# Fitting a minibinder to an RNA-processing enzyme

A binder for this site on RNA 2',3'-cyclic phosphodiesterase from Bacillaceae faces a mixed chemical problem. Arginines and lysines lie beside histidines, threonines and aromatic rings, so covering the nonpolar surface also takes water away from polar groups that need partners.

Target sequence: MKQHHYFYAVPLPVKVKAQMAEWASEIKMALPFHRWVHPQDVHITLAFLGGTEEDRLKRSIEKIQRAAEGISPFSLETGKLGVFGNPISPRVLWADVGTSSSLSALRENVYSVCQQEGYQLDQRPYNPHITIARKWKGEDRFSTSMLEAYFLSRPLVCQVEEFVLYRTHLDRTPKYEVVEKFILNALN

Starting minibinder, 89 residues: MELSPQMQQLATSALKLLFEVFKEVIEASKNGGVTPEEIEKIFKNAIDFFEDLFDEAIFDYDEKDEDGFEEIKKFLAQLAKDMYELLRQ

Modelled complex:
């Protein structure tokens, strides 16, 4: 039986994905990381479900569709960089998404539904981000001061009009498949 | 060391992933088409995939999370090596 893993996420608009790819290409020339996220796979995670039973997944989808009906489209900005993991050898390089009450509200709605359906989610405060690379491989120690040269002087504006349920694929690039789409639509 | 519920789920997913990988390798071996290099690539891809799952499940790492993750990776790497040696017999 082949196991699939699932997560809810905000996909980036096509134009922003292209701009992110150019930005990542510049960083990649100077800052060595082992693996770089495929341009089509960049996203903002809302809730990671992991492996799941089909009935539980179907129930989460139905409830999430109702929860999404009340959320208006909104915008985010990205242009700064940070890392997670060991500060001298970080595991994740990410682009920021700033502070957004709309994104926080969207995440809270999705998280609450998933939690009610019995998914065991990370309980730490939500830290939204766009992963662009993984595992520092430089011979020298990493320092966050290395990132400042690559901050964008003008942030990229991301319009958020939808979010999705992604299915992961071990042996495919790009590895995330959209299996459900949820359109943000404020009802009057 | 006590694993968090999230790390326990990731460990379970990692074991299931290795099981799927071994099924693929066994089937390929029956058809006579698997080299040591192909086996290494399959296991490397599986470990990378597990790392990606970890990154999606846990937004902001602390040292305890990294320690647990590294222990799971060591276990998976050793299990993969042991199973590779069994396939050669």
């Amino acid at each position: 039986m082949k196991q699939h893993h699932y997560f809810y996420a905000v996909p980036l608009p096509v134009k922003v994905k292209a701009q992110m790819a150019e930005w990542a290409s510049e960083i990649k020339m100077a800052l060595p990381f082992h693996r770089w996220v495929h341009p089509q796979d960049v996203h903002i995670t809302l809730a990671f479900l992991g492996g799941t039973e089909e009935d539980r997944l179907k129930r989460s989808i139905e409830k999430i569709q109702r929860a999404a009906e009340g959320i208006s489209p909104f915008s985010l900005e990205t242009g700064k960089l940070g890392v997670f993991g060991n500060p001298i050898s970080p595991r994740v390089l990410w682009a920021d998404v700033g502070t957004s009450s709309s994104l926080s509200a969207l995440r809270e709605n999705v998280y609450s539904v998933c939690q009610q359906e019995g998914y065991q989610l990370d309980q730490r405060p939500y830290n939204p981000h766009i992963t662009i690379a993984r595992k520092w491989k430089g011979e020298d120690r990493f320092s966050t001061s290395m990132l400042e040269a690559y901050f964008l002087s003008r942030p990229l504006v991301c319009q958020v009009e939808e979010f999705v349920l992604y299915r992961t694929h071990l042996d495919r690039t790009p590895k995330y498949e959209v299996v459900e789409k949820f359109i943000l639509n404020a009802l009057n | 060391m006590e694993l968090s519920p999230q790390m326990q789920q990731l460990a379970t997913s990692a074991l299931k992933l290795l099981f799927e990988v071994f099924k693929e390798v066994i089937e390929a071996s029956k058809n006579g088409g698997v080299t040591p290099e192909e086996i290494e690539k399959i296991f490397k891809n599986a470990i990378d995939f597990f790392e990606d799952l970890f990154d999606e499940a846990i937004f902001d790492y602390d040292e305890k999370d990294e320690d647990g993750f590294e222990e799971i990776k060591k276990f998976l790497a050793q299990l993969a090596k042991d199973m590779y040696e069994l396939l050669r017999q």

Every structure and outcome here is computed, with no laboratory measurement behind it. Each variant is made from, and compared with, the best design so far, called the parent. Mutations always refer to the binder.

## Helix 2 and the adjoining loop

Variant D48E/L53R/K73E shows a predicted loss in affinity. In the parent's helix 2, Asp48 forms a salt bridge with target Arg35, and Leu53 rests against target His5 and Phe48. The variant cannot be placed reliably, so its contacts are unknown, but arginine plausibly fits poorly in a packed position on a basic surface.

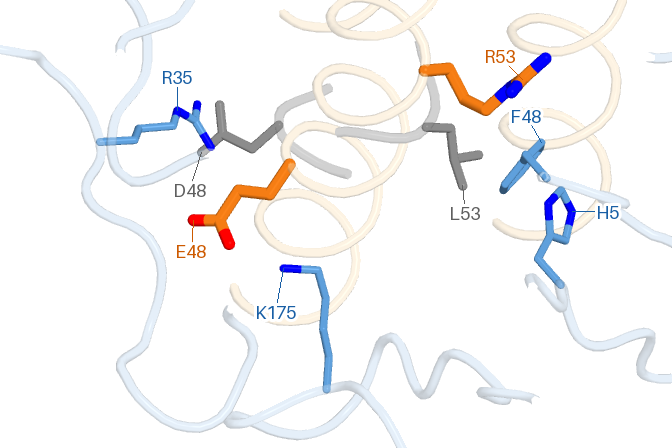
L53R and D48E near target His5, Arg35 and Phe48, with old side chains gray, new ones orange and target residues blue. Throughout, dashed lines are the polar contacts of just the one model drawn; the description keeps to bonds found in a majority of the models.

The D48Y/D55E/K73D variant is predicted to bind worse than the parent. Binder Glu55 keeps the salt bridge to target Arg134, and Asp73 in helix 3 pairs with target Arg91 and Lys135. However, binder Tyr48 gives up the charge pairing with target Arg35, and binder Ser13 loses target His5. These losses may outweigh the gains.

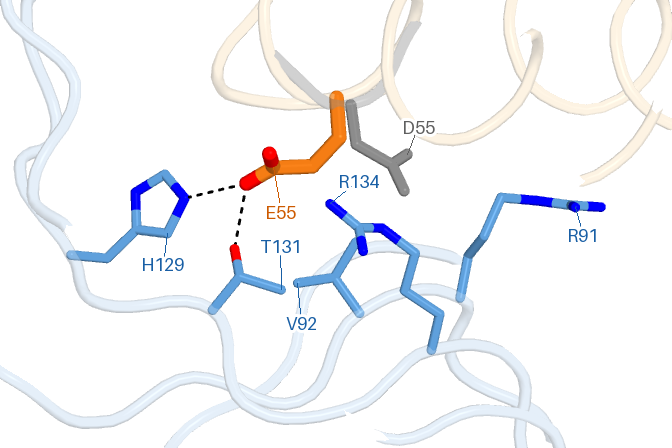
D55E beside target Arg91, Val92 and Arg134.

L53Y/D55E/D60G is modelled as a worse binder than the parent. Binder Tyr53 still meets target His5 and Phe48, and Glu55 adds a salt bridge to target Arg91, but Gly60 in the binder loop nearly loses contact with target Phe84. The bulkier ring or a floppier loop could be responsible.

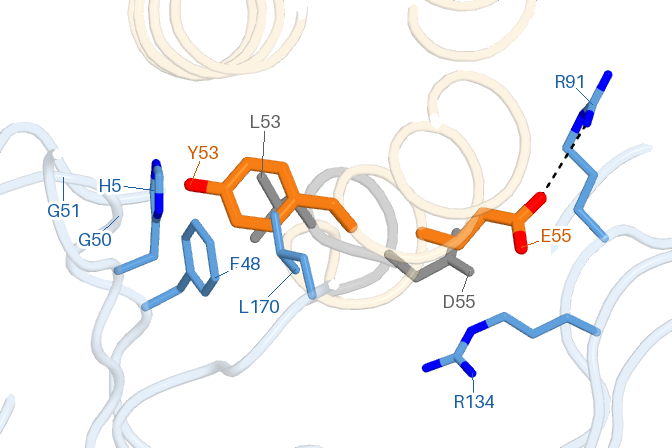
D55E and L53Y with target His5, Phe48, Arg91 and Arg134.

Per the model, F59N/E70K/K73E probably enhances recognition of the target, and it becomes the parent. In the loop, Phe59 lay against target Thr45, Tyr126 and His129, whereas Asn59 hydrogen-bonds to the backbone of target Asp122 and Arg124. K73E removes a positive charge from beside target Arg91 and Lys135, while E70K sacrifices a salt bridge to that arginine. Backbone bonding and reduced repulsion may both help, but their contributions cannot be separated.

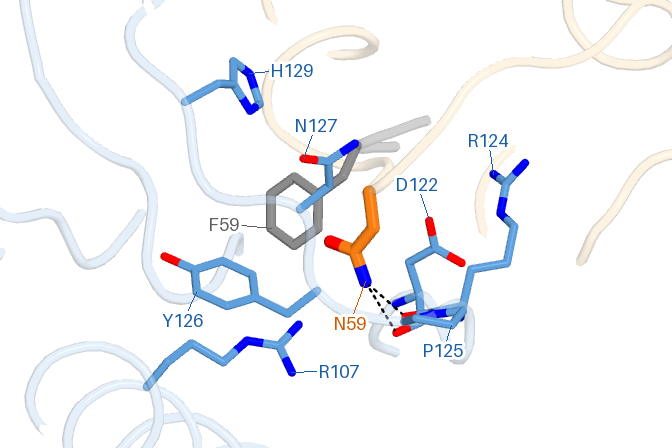
F59N beside target Asp122, Arg124, Tyr126 and His129.

## The middle of helix 2

Variant E51D/L53M shows essentially no change in predicted affinity, so the parent stays. The shorter Asp51 keeps the salt bridges to target Arg35 and Lys135 and adds target Arg91, which binder Asp55 gives up. Met53 covers target His5 and Phe48, though no longer Thr168, suggesting that a flexible nonpolar chain can stand in for leucine.

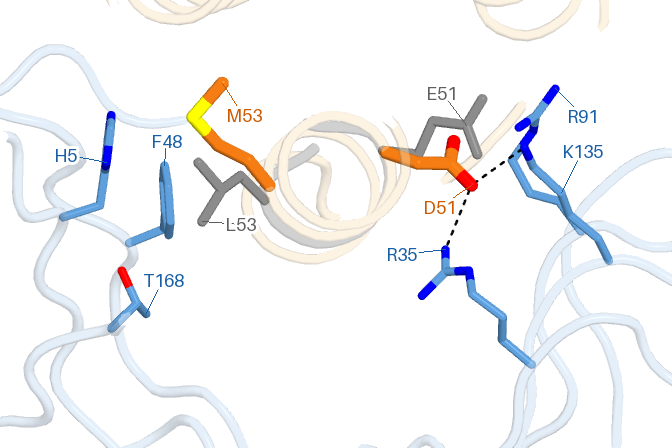
E51D and L53M with target His5, Arg35, Phe48, Arg91 and Lys135.

For E51D/L53F/E66Q, computed binding is worse than the parent's. Binder Asp51 now pairs with target Arg91 and Lys135 but misses Arg35, and binder Phe53 keeps target His5 and Phe48 without Thr168. Gln66 in helix 3 gains a hydrogen bond to the backbone of target Asn86. Since the previous variant tolerates E51D, suspicion falls on the rigid ring or on the charge lost at position 66.

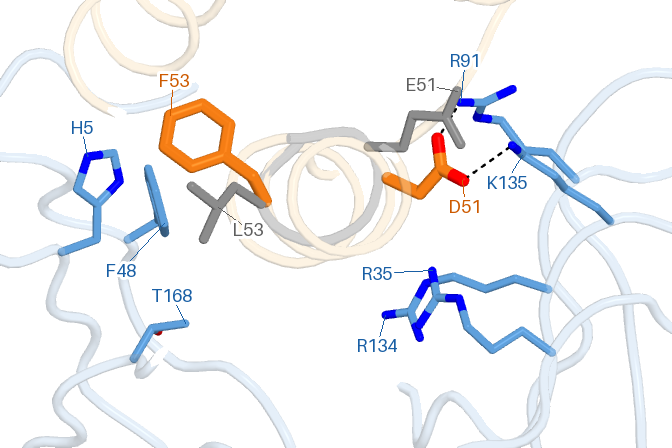
E51D and L53F with target His5, Arg35, Phe48, Arg91 and Thr168.

E24M/E51H is expected to be about as good a binder as the parent and is not kept. Position 24 in helix 1 makes little contact in either form. His51 trades salt bridges with target Arg35 and Lys135 for packing against target Arg91 and Arg134 and a hydrogen bond to the Arg91 backbone. An acid at binder position 51 therefore seems replaceable.

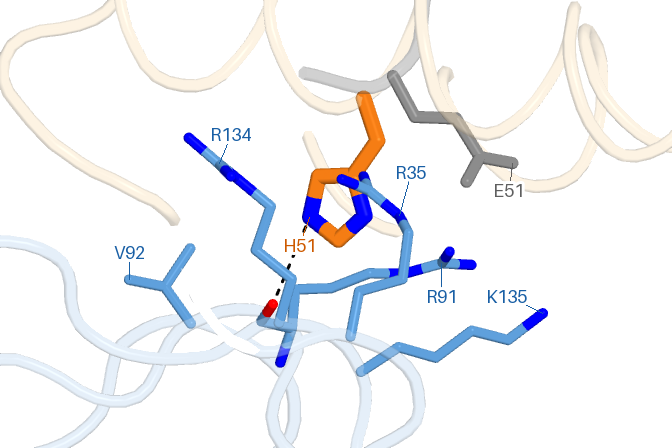
E51H among target Arg35, Arg91, Arg134 and Lys135.

Per the model, L53Q/E56A probably leaves recognition intact, and the parent is retained. Ala56 loses the glutamate's hydrogen bonds to target His43 and Thr45 and its salt bridge to target Arg134. Binder Gln53 preserves leucine's packing and adds hydrogen bonds to target His5 and Thr168. A neutral result like this may conceal a gain cancelling a loss.

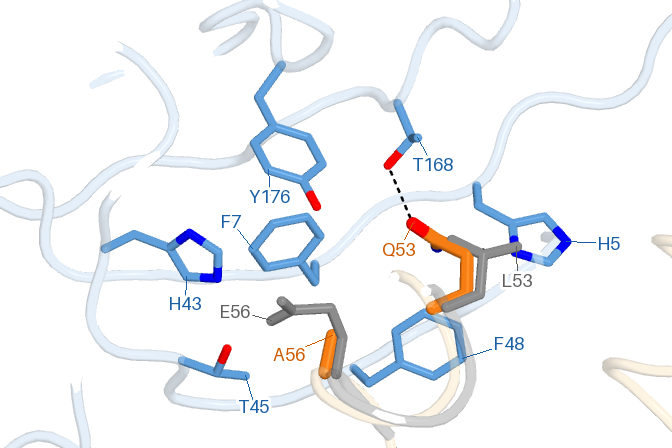
E56A and L53Q with target His5, His43, Thr45, Phe48 and Thr168.

Variant S13Q/L53I brings no clear change in predicted affinity and is set aside. In helix 1, Gln13 leans on target His5, which the parent's serine only grazes. Binder Ile53 holds target His5 and Phe48 but loses Thr168, so the small packing changes appear to balance.

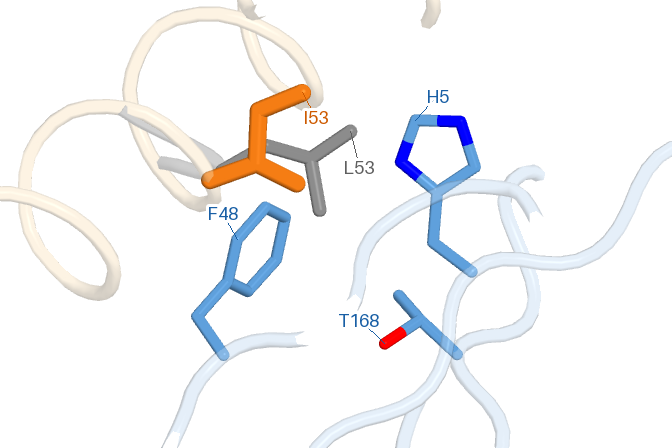
L53I beside target His5, Phe48 and Thr168.

Compared with the parent, E20A/L53F/D65E is predicted to bind worse. Ala20 removes only a glancing contact with target Met1, and Glu65 preserves the salt bridge to target Arg124. Binder Phe53 again loses target Thr168, but so do the tolerated methionine and isoleucine. Ring shape is thus a likelier cause than that missing contact, although the other mutations may contribute.

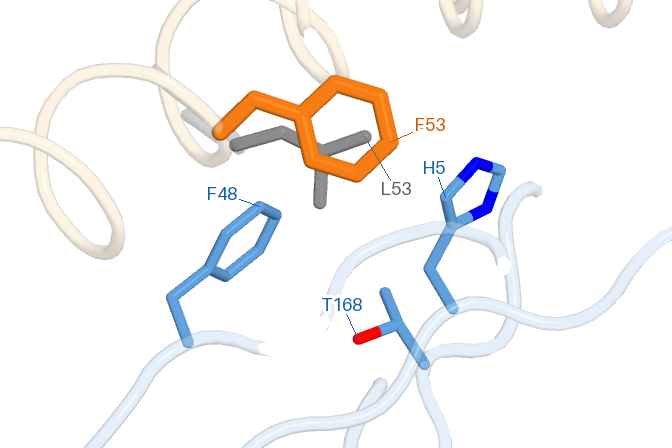
L53F beside target His5, Phe48 and Thr168.

## Around target Arg91 and Leu170

A46V/F69E is modelled as a better binder than the parent and replaces it. Val46 in helix 2 reaches target Leu170, which alanine hardly contacts. In helix 3, Glu69 lies against target Arg91 as phenylalanine did, and adds a salt bridge. Each mutation suits its neighbour, nonpolar against nonpolar and acid against base, so either could supply the gain.

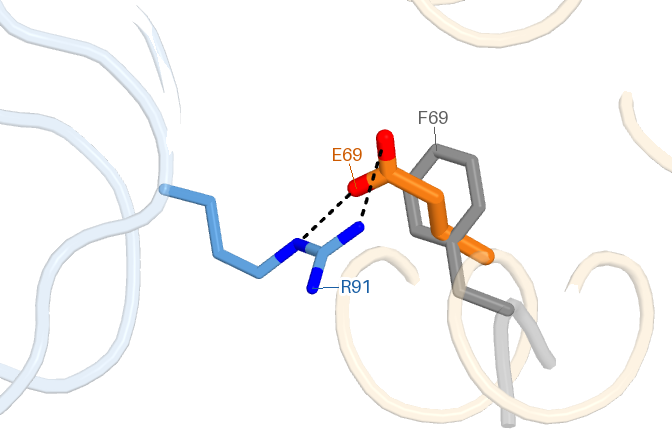
F69E beside target Arg91.

Per the model, L17I/D55E/D60N probably improves recognition, and it is carried forward. The longer Glu55 exchanges hydrogen bonds to target His129 and Thr131 for a salt bridge to target Arg91 and packing on target Val92, while holding target Arg134. Binder Asn60 keeps its backbone bond to target Arg124, and Ile17 eases away from target Leu170. D55E also appears in earlier losing variants, so its value may depend on the surrounding sequence, or the other mutations may decide the result.

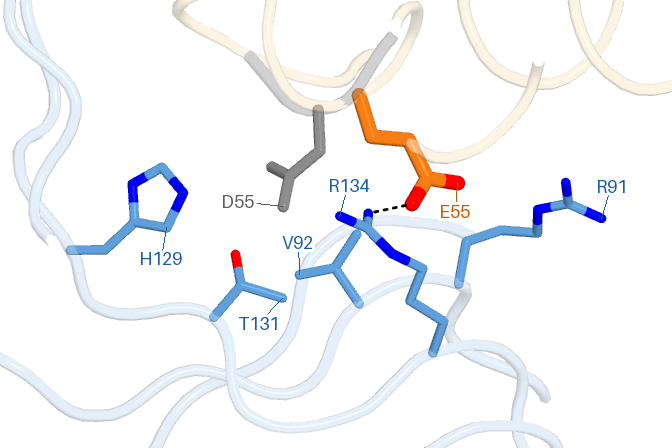
D55E with target Arg91, Val92, His129, Thr131 and Arg134.

## Around target Phe48

Variant L10A/K70I shows a large loss in predicted affinity. The parent's Leu10, in helix 1, sits against target Phe48, while its Lys70 only brushes target Arg91. No dependable binding arrangement emerges for the variant. Lost leucine packing is a plausible cause, though isoleucine at position 70 could also disturb helix 3.

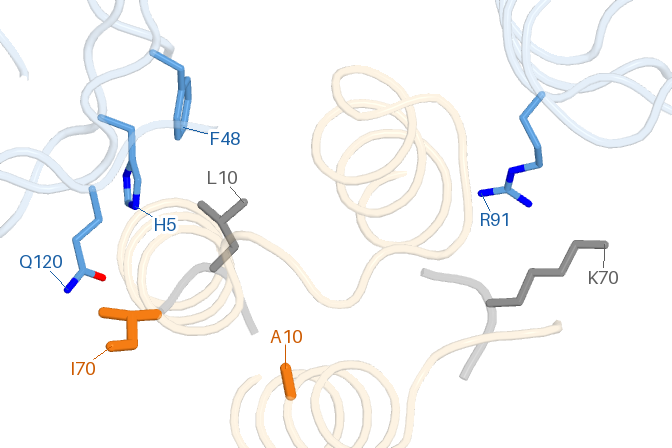
L10A and K70I laid onto the parent's pose, near target His5, Phe48, Arg91 and Gln120.

For L53Y/A57S/E66S, computed binding is far worse than the parent's. Binder Leu53 and Ala57 both cover target Phe48 in the parent, and Glu66 contacts target Asn86 and Arg91. The variant's placement is too uncertain to read contacts from, but added bulk and hydroxyl groups may spoil the fit around target Phe48.

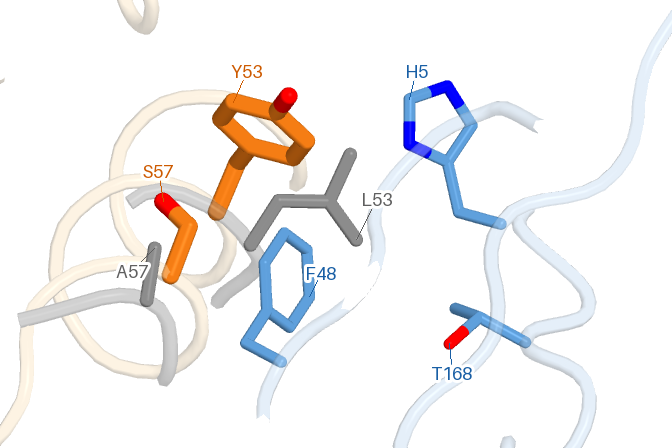
L53Y and A57S near target His5, Phe48 and Thr168.

D48Y/L53Y is predicted to be a far worse binder than the parent. Tyr48 touches target Arg35 without the salt bridge, and Tyr53 meets target His5 and Phe48 without Thr168. Binder Leu10 also loses target Phe48, and binder Ser13 loses its hydrogen bond to target His5. This suggests that the larger ring at position 53 displaces helix 1.

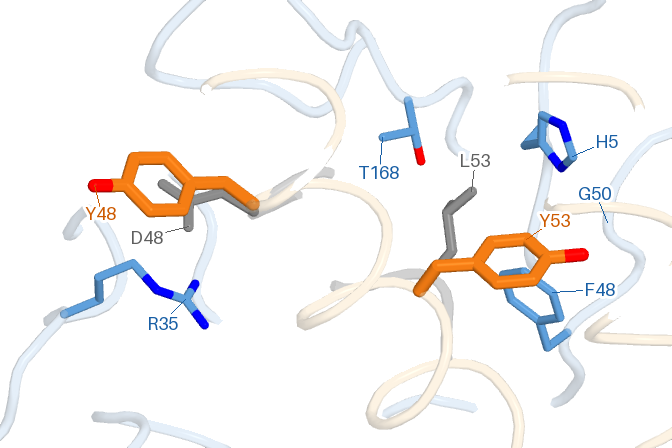
L53Y and D48Y with target His5, Arg35, Phe48 and Thr168.

## The whole interface

The best design carries L17I/A46V/D55E/F59N/D60N/F69E/E70K/K73E. It is predicted to bind far better than the start, with a confidently modelled interface.

Final sequence: MELSPQMQQLATSALKILFEVFKEVIEASKNGGVTPEEIEKIFKNVIDFFEDLFEEAINNYDEKDEDGEKEIEKFLAQLAKDMYELLRQ

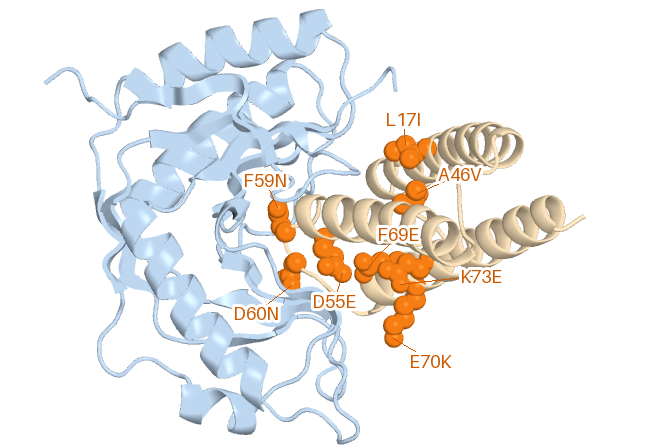
The final complex, with the target pale blue, the binder pale orange and side chains that differ from the start as orange spheres.

The predictions favor a compact nonpolar core surrounded by acids. Binder Leu10, Leu53 and Ala57 cover target Phe48, while binder Phe49 lies along target Thr168, His169 and Leu170. Position 53 suits a medium-sized, uncharged side chain: variants with methionine, isoleucine or glutamine roughly match leucine.

Around that core, binder Asp48, Glu51, Asp52 and Glu55 engage the basic cluster of target Arg35, Arg91, Arg134, Lys135 and Lys175. Binder Glu69 and Glu73 also pair with target Arg91, and binder Asp62 and Asp65 with target Arg124. In the loop, the favored design uses a small amide, Asn59, to bond to the target backbone. The acids at binder positions 51 and 56 appear replaceable when other contacts form.

Because every variant combines mutations, the cautions are inferences. The predictions favor keeping aromatic rings and arginine out of position 53, avoiding tyrosine in place of Asp48, and neither trimming Leu10 nor making Ala57 polar.